# Minibinder substitutions against staphylococcal complement inhibitor

The target is staphylococcal complement inhibitor, from Staphylococcus aureus.

Target sequence: MHHHHHHSTSLPTSNEYQNEKLANELKSLLDELNVNELATGSLNTYYKRTIKISGQKAMYALKSKDFKKMSEAKYQLQKIYNEIDEALKSKY

Starting minibinder sequence: MLTKEERRALRKEWRARYEARHPEEYAEIRRIRREIWRLAEEFAKDPNHSEEEEEEFYEDTSPLTDQIDELEKKIYDSDGPEKLRLYERALELV

Folding the sequences together gives this model.
Amino acid sequence: MHHHHHHSTSLPTSNEYQNEKLANELKSLLDELNVNELATGSLNTYYKRTIKISGQKAMYALKSKDFKKMSEAKYQLQKIYNEIDEALKSKY
Amino acid sequence: MLTKEERRALRKEWRARYEARHPEEYAEIRRIRREIWRLAEEFAKDPNHSEEEEEEFYEDTSPLTDQIDELEKKIYDSDGPEKLRLYERALELV
Repeated sequence: MHHHHHHSTSLPTSNEYQNEKLANELKSLLDELNVNELATGSLNTYYKRTIKISGQKAMYALKSKDFKKMSEAKYQLQKIYNEIDEALKSKY
Repeated sequence: MLTKEERRALRKEWRARYEARHPEEYAEIRRIRREIWRLAEEFAKDPNHSEEEEEEFYEDTSPLTDQIDELEKKIYDSDGPEKLRLYERALELV
């Protein structure tokens, strides 16, 4: 009876945790794609334009904190990242 | 052969060293990226944008990303071969 807790600040729900996790992963991937320009060489024009378009969408998705938009943006950036990594691996 | 995670870490490290060779241009790129982030945050305050409004936002911010592209092209034209050489040396050292 003597301890009566009053929640003025709640712990994150599962959905809020998933959104923060996804946002952090997307931000990390976006930063890495900006870094990965380093060694694209002759492939640079295609990947720069694709990263530019997908990067703007990722920036908006991050600020919107919309789970669906962030999920779609992450999928697109991860696919681009994997393509660049495979191209660099086979070239070098 | 490096793992995918090791290649990722190496590229991040060498990018940082390469950016340090072009501090003024990359400072301007970072300034422009901060402006794009600010505009995206302002746009996202209304969660109910139509697809047409989203496309207009991307078109309205395109001049900023074009400035970044021009700066990166200038850096690459002046020093791109050295950037690639630094990355190749890192691959050889591990």

All structures and binding effects described here come from computer predictions of the complex, not from measurements.

## Arg11His/Ala44Glu

The first mutant, Arg11His/Ala44Glu, is predicted to weaken binding relative to the starting design, our initial incumbent. In binder helix 1, Arg11 hydrogen-bonds to the target's Asn36 and Tyr81 and forms a salt bridge with its Asp85. In helix 2, Ala44 nestles against target Tyr60, Lys63 and Ser64. The mutant has no reliable placement. Histidine may be too short or glutamate too bulky, but their effects cannot be separated.

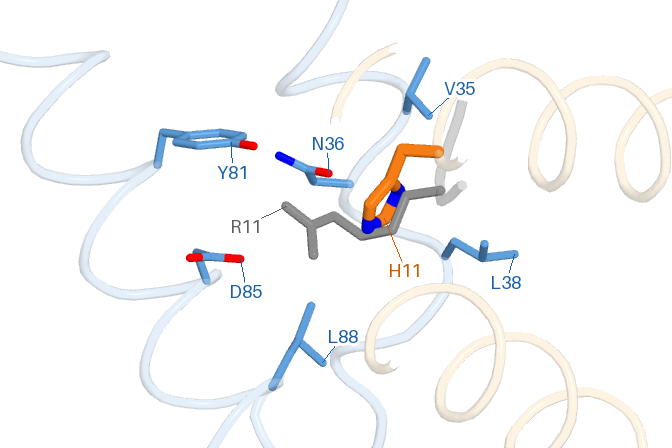
Arg11His, overlaid on the earlier pose near target Asn36, Tyr81 and Asp85, with the old side chain gray, the new one orange and target residues blue. Only one of the repeated predictions is pictured each time, with dashes for its possible hydrogen bonds; the description keeps to bonds found in a majority of the models.

## Trp37Gln

Trp37Gln is computed to be unfavorable. The tryptophan projects from binder helix 2 onto the target's Leu30, Met59, Leu62 and Lys63, and with glutamine the binding mode becomes uncertain. A smaller, polar side chain probably cannot cover this largely hydrophobic patch as an indole ring does.

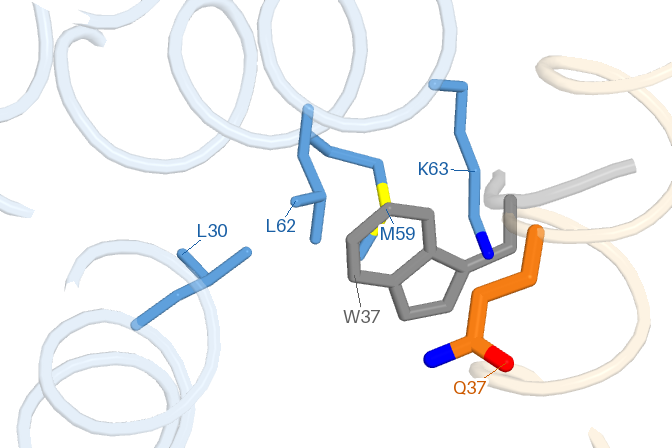
Trp37Gln beside target Leu30, Met59, Leu62 and Lys63.

## Arg33Asn/Leu84Ile

By the score, Arg33Asn/Leu84Ile is inferior to the incumbent. Arg33, in binder helix 2, lies against target Asn34, while Leu84, in helix 4, only grazes target Tyr92. The mutant's position on the target is unresolved. Shortening residue 33 removes the reach behind the more substantial contact, although a β-branched isoleucine could also disturb its helix.

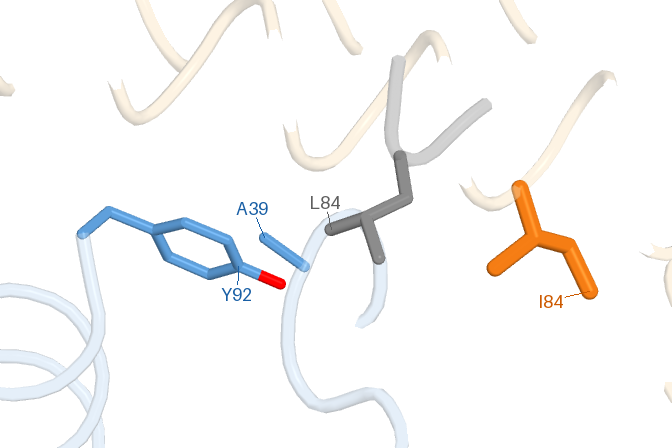
Leu84Ile, overlaid on the earlier pose, with target Ala39 and Tyr92.

## Arg33Gln

On its own, Arg33Gln is also predicted to be deleterious. No dependable complex emerges to show what replaces the contact with target Asn34. Glutamine and asparagine can both hydrogen-bond, so the two results suggest that arginine's length or charge matters here, beyond polarity alone.

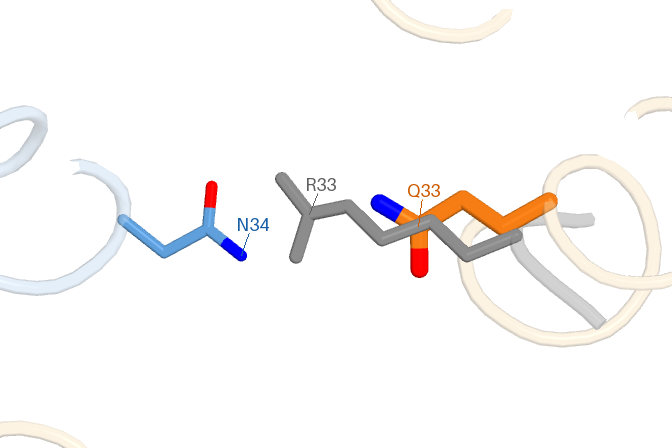
Arg33Gln next to target Asn34.

## Glu41Met

Weaker binding is predicted for Glu41Met. In the incumbent, this helix 2 glutamate rests against target Lys63, whereas the methionine mutant cannot be placed with confidence. Although the original contact is not a salt bridge, a negative charge near the lysine may help, and methionine would forfeit that attraction.

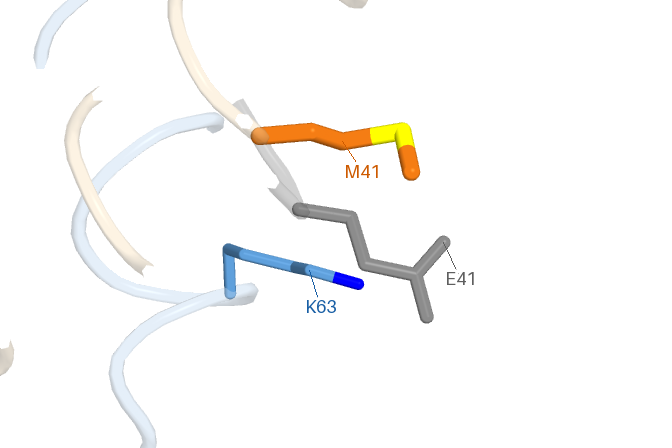
Glu41Met alongside target Lys63.

## Arg11Gln

Arg11Gln scores as inferior, showing that a change at position 11 can be costly without one at position 44. The arginine's links to target Asn36, Tyr81 and Asp85 give way to an ill-defined complex. Like histidine, glutamine is shorter and lacks a dependable positive charge, so it probably cannot bridge these partners.

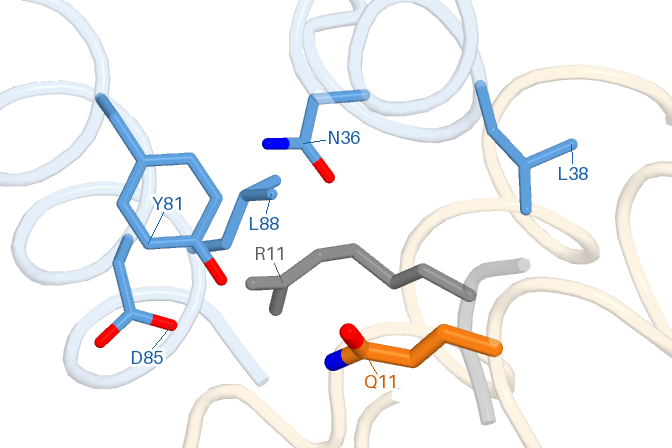
Arg11Gln, overlaid on the earlier pose, among target Asn36, Tyr81 and Asp85.

## Thr65Tyr

The computed effect of Thr65Tyr is unfavorable. Thr65, in binder helix 3, hydrogen-bonds to target Lys52 and fits against both that lysine and Gln56. With tyrosine, the docking is in doubt. The hydroxyl survives, but at the far end of a large ring, which may both misplace it and crowd the interface.

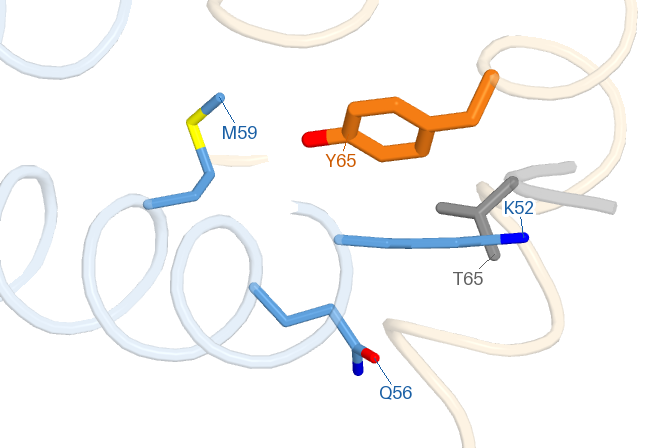
Thr65Tyr with target Lys52, Gln56 and Met59.

## Arg7Tyr

Arg7Tyr is predicted to weaken binding. From binder helix 1, Arg7 makes a salt bridge with target Asp85 and leans against target Lys89. Tyrosine cannot supply that charge pairing, a plausible reason why the mutant finds no convincing orientation. Such sensitivity at so many positions may also mean that the starting interface is marginal.

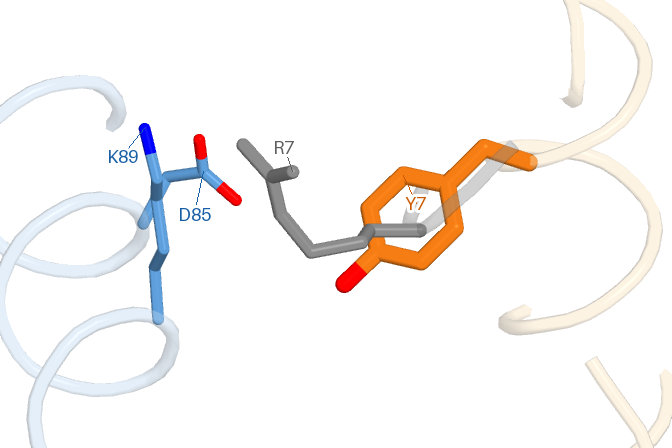
Arg7Tyr, overlaid on the earlier pose, near target Asp85 and Lys89.

## Ile36Gln

Ile36Gln is predicted to be strongly beneficial and becomes the incumbent. Both the old and new side chains at this helix 2 position touch target Met59, so the local contact does not explain the gain.

The binder as a whole shifts, however. Its Arg11 gains a salt bridge with target Glu32, its Tyr18 meets target Leu38, and its Ala40 settles against target Met59. In exchange, Arg7 loses target Asp85 and Lys89, and Arg11 loses its hydrogen bond to target Tyr81. A flexible, unbranched glutamine may let the helices seat more comfortably.

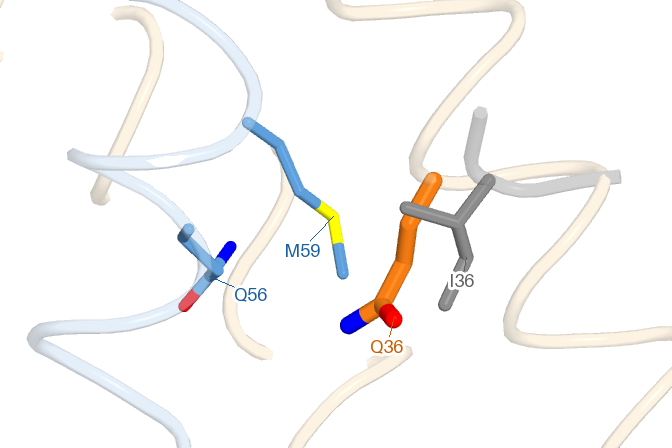
Ile36Gln beside target Gln56 and Met59.

## Leu91Tyr

Added to the new incumbent, Leu91Tyr is predicted to strengthen binding and is carried forward. After the shift, Leu91 in binder helix 4 has no persistent partner. Tyrosine reaches far enough to hydrogen-bond to target Asp85 and lie against Leu88 and Lys89, a combination that suits an aromatic ring tipped with a hydroxyl. Elsewhere, binder Met1 picks up target Lys89, and binder Tyr58 gains contact with target Gln56.

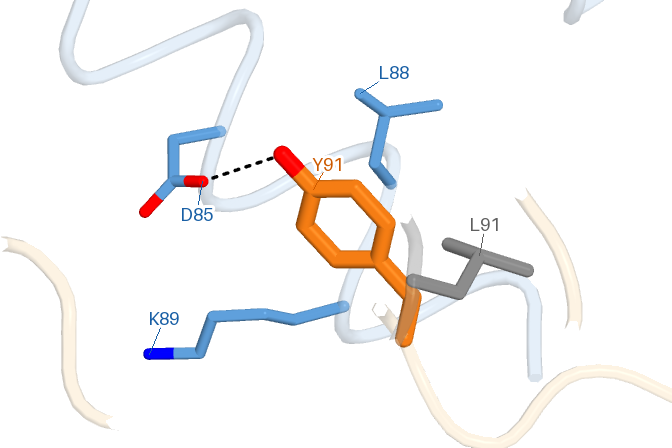
Leu91Tyr, with the old binder overlaid on the new pose, near target Asp85, Leu88 and Lys89.

## His49Asp

His49Asp is computed to be highly unfavorable. His49 sits in the binder loop between helices 2 and 3 and merely brushes target Tyr60, yet the mutant has no trustworthy binding mode. So slight a contact does not account for the loss. The histidine may instead help shape the loop that positions those helices.

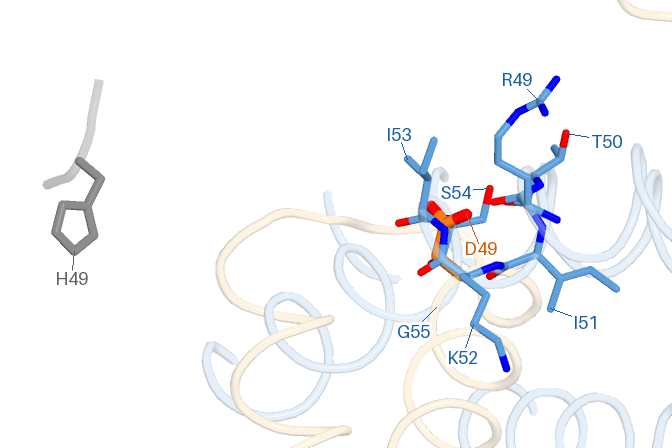
His49Asp, overlaid on the earlier pose, with target residues Arg49 through Gly55.

## Gln36His

Gln36His is far inferior by the score. The binder's glutamine lies against target Met59, while histidine leaves the complex poorly defined. Since isoleucine also does worse than glutamine, this site may need a slender, flexible side chain, with little tolerance for a branch or ring near the backbone.

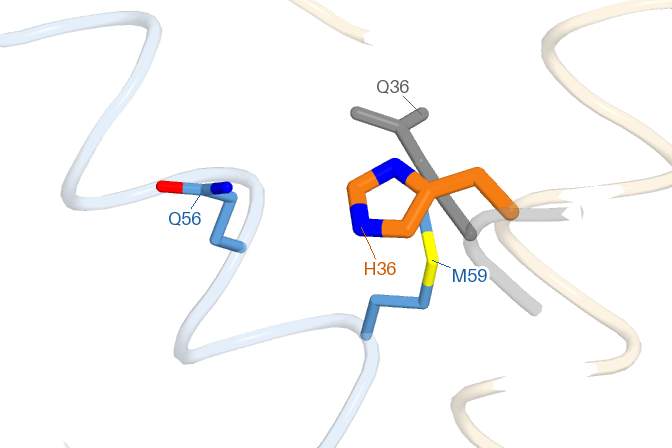
Gln36His beside target Gln56 and Met59.

## Arg8Trp/Tyr58Asp

A large loss of binding is predicted for Arg8Trp/Tyr58Asp. Arg8, in binder helix 1, forms a salt bridge with target Glu32, and Tyr58, in helix 3, lies along target Gln56 and Lys57. The mutant cannot be positioned reliably. One substitution trades charge for bulk and the other removes a broad aromatic surface, so either or both could be responsible.

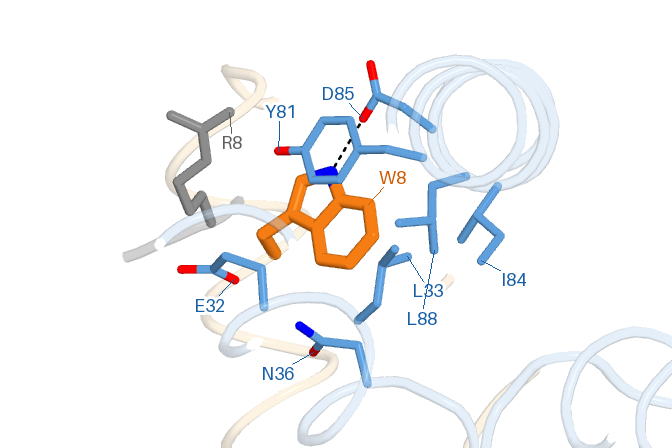
Arg8Trp near target Glu32, Asn36 and Tyr81.

## Glu54Met

Glu54Met is predicted to be severely deleterious. Glu54, in binder helix 3, touches and hydrogen-bonds to target Tyr60 and forms a salt bridge with target Lys69. Methionine keeps the contact with the tyrosine but neither polar interaction. Elsewhere, binder Glu88 gains target Tyr92, while binder Tyr91 loses target Leu88. Because the side chain still meets Tyr60, the missing carboxylate is the likeliest explanation.

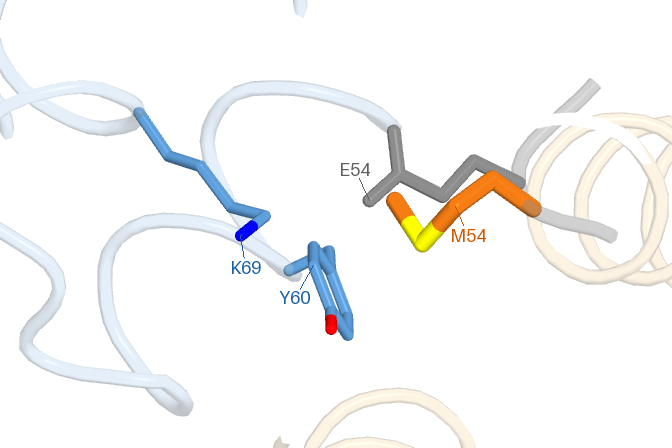
Glu54Met with target Tyr60 and Lys69.

## Arg8Pro/Asp69Gln

Arg8Pro/Asp69Gln is superior by the score, and both substitutions enter the incumbent. Pro8 still touches target Glu32, though the salt bridge is gone; proline is often tolerated near the start of a helix. In binder helix 3, Asp69 had come to rest against target Lys52 without its original salt bridge. The longer Gln69 instead contacts target Lys48 and hydrogen-bonds to its backbone, as an amide donor can. Binder Glu88 also gains target Tyr92. Neither substitution can be credited alone, but the Arg8 salt bridge appears dispensable in this setting.

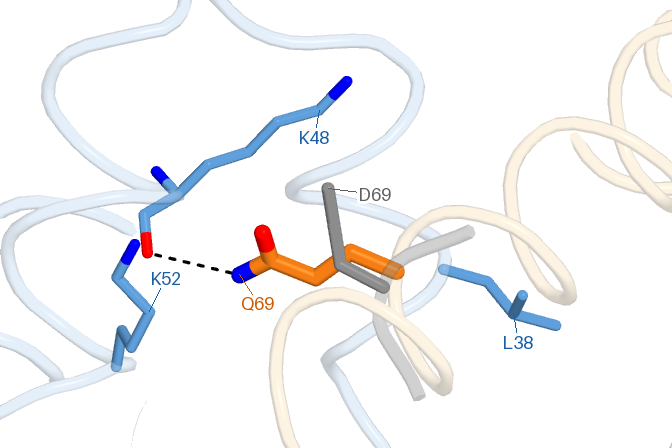
Asp69Gln with target Leu38, Lys48 and Lys52.

## Phe43His/His49Tyr

The computation rates Phe43His/His49Tyr as very unfavorable. Phe43, in binder helix 2, rests against target Tyr60, which the loop residue His49 only skims. No credible docking remains. A smaller, more polar ring at position 43 may cover the tyrosine poorly, or the loop may again need its histidine. The pairing leaves this open.

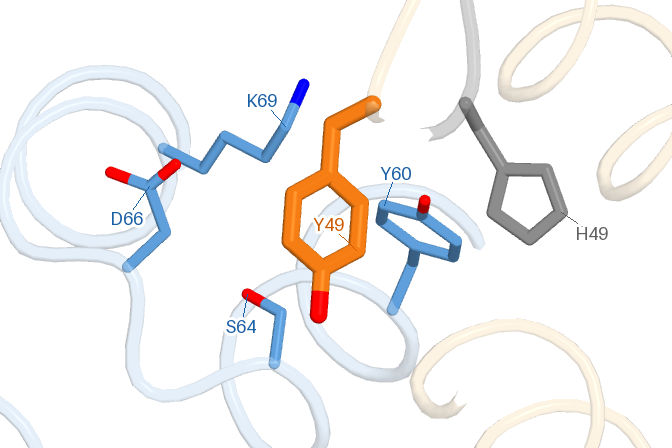
His49Tyr near target Tyr60, Ser64, Asp66 and Lys69.

## Trp14Asn

Trp14Asn is predicted to be essentially neutral and is not retained. Neither side chain at this helix 1 position makes a lasting contact with the target, which probably explains why so large a chemical change matters so little. Binder Tyr87 gains a contact with target Leu38, without a clear benefit.

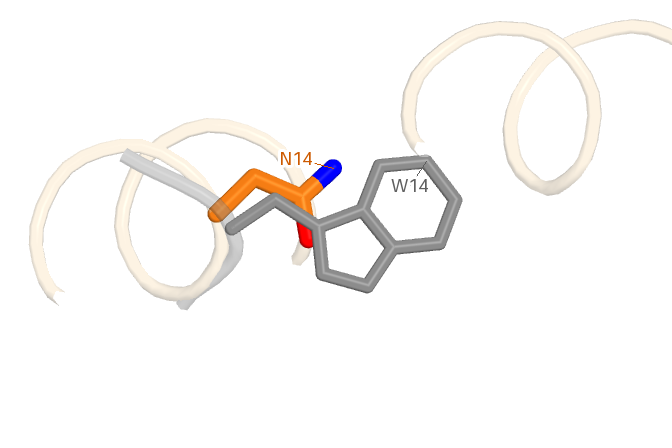
Trp14Asn, with no target residue close enough to be drawn.

## The final design

The best design combines Arg8Pro/Ile36Gln/Asp69Gln/Leu91Tyr. It is far superior to the starting design by the score, and its interface is predicted with confidence.

Final sequence: MLTKEERPALRKEWRARYEARHPEEYAEIRRIRREQWRLAEEFAKDPNHSEEEEEEFYEDTSPLTDQIQELEKKIYDSDGPEKLRLYERAYELV

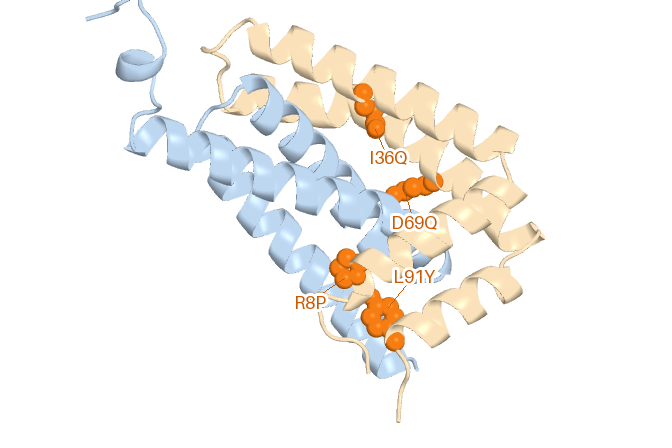
The whole final complex, with the target pale blue, the binder pale orange and the side chains that differ from the start as orange spheres.

## What the predictions favor against this target

On binder helix 2, the predictions favor a large hydrophobic side chain, Trp37, over the target's Leu30, Met59, Leu62 and Lys63. Beside it, flexible Gln36 suits target Met59 better than isoleucine or histidine. Long Arg33 is preferred at target Asn34, and acidic Glu41 at target Lys63. Binder Phe43 and Ala44 cover target Tyr60, though neither was changed alone.

On helix 3, the clearest preference is for a carboxylate at position 54, serving target Tyr60 and Lys69. Compact Thr65 is favored over tyrosine beside target Lys52, which pairs with binder Asp66. Tyr58 lies along target Gln56 and Lys57, and Gln69 reaches the backbone of target Lys48, although their individual contributions are unknown.

Around target Tyr81 and Asp85, the predictions favor long side chains that donate hydrogen bonds. In the final model, binder Arg7 again pairs with Asp85 and Arg11 again bonds to Tyr81, while Tyr91 bonds to Asp85 and covers target Leu88 and Lys89.

The predictions argue against replacing Arg7, Arg11 or Arg33 with neutral residues, exchanging the interface glutamates at 41 and 54 for methionine, shrinking Trp37, or placing rings at 36 and 65. They also favor keeping His49 in its loop, even though it makes so little contact with the target.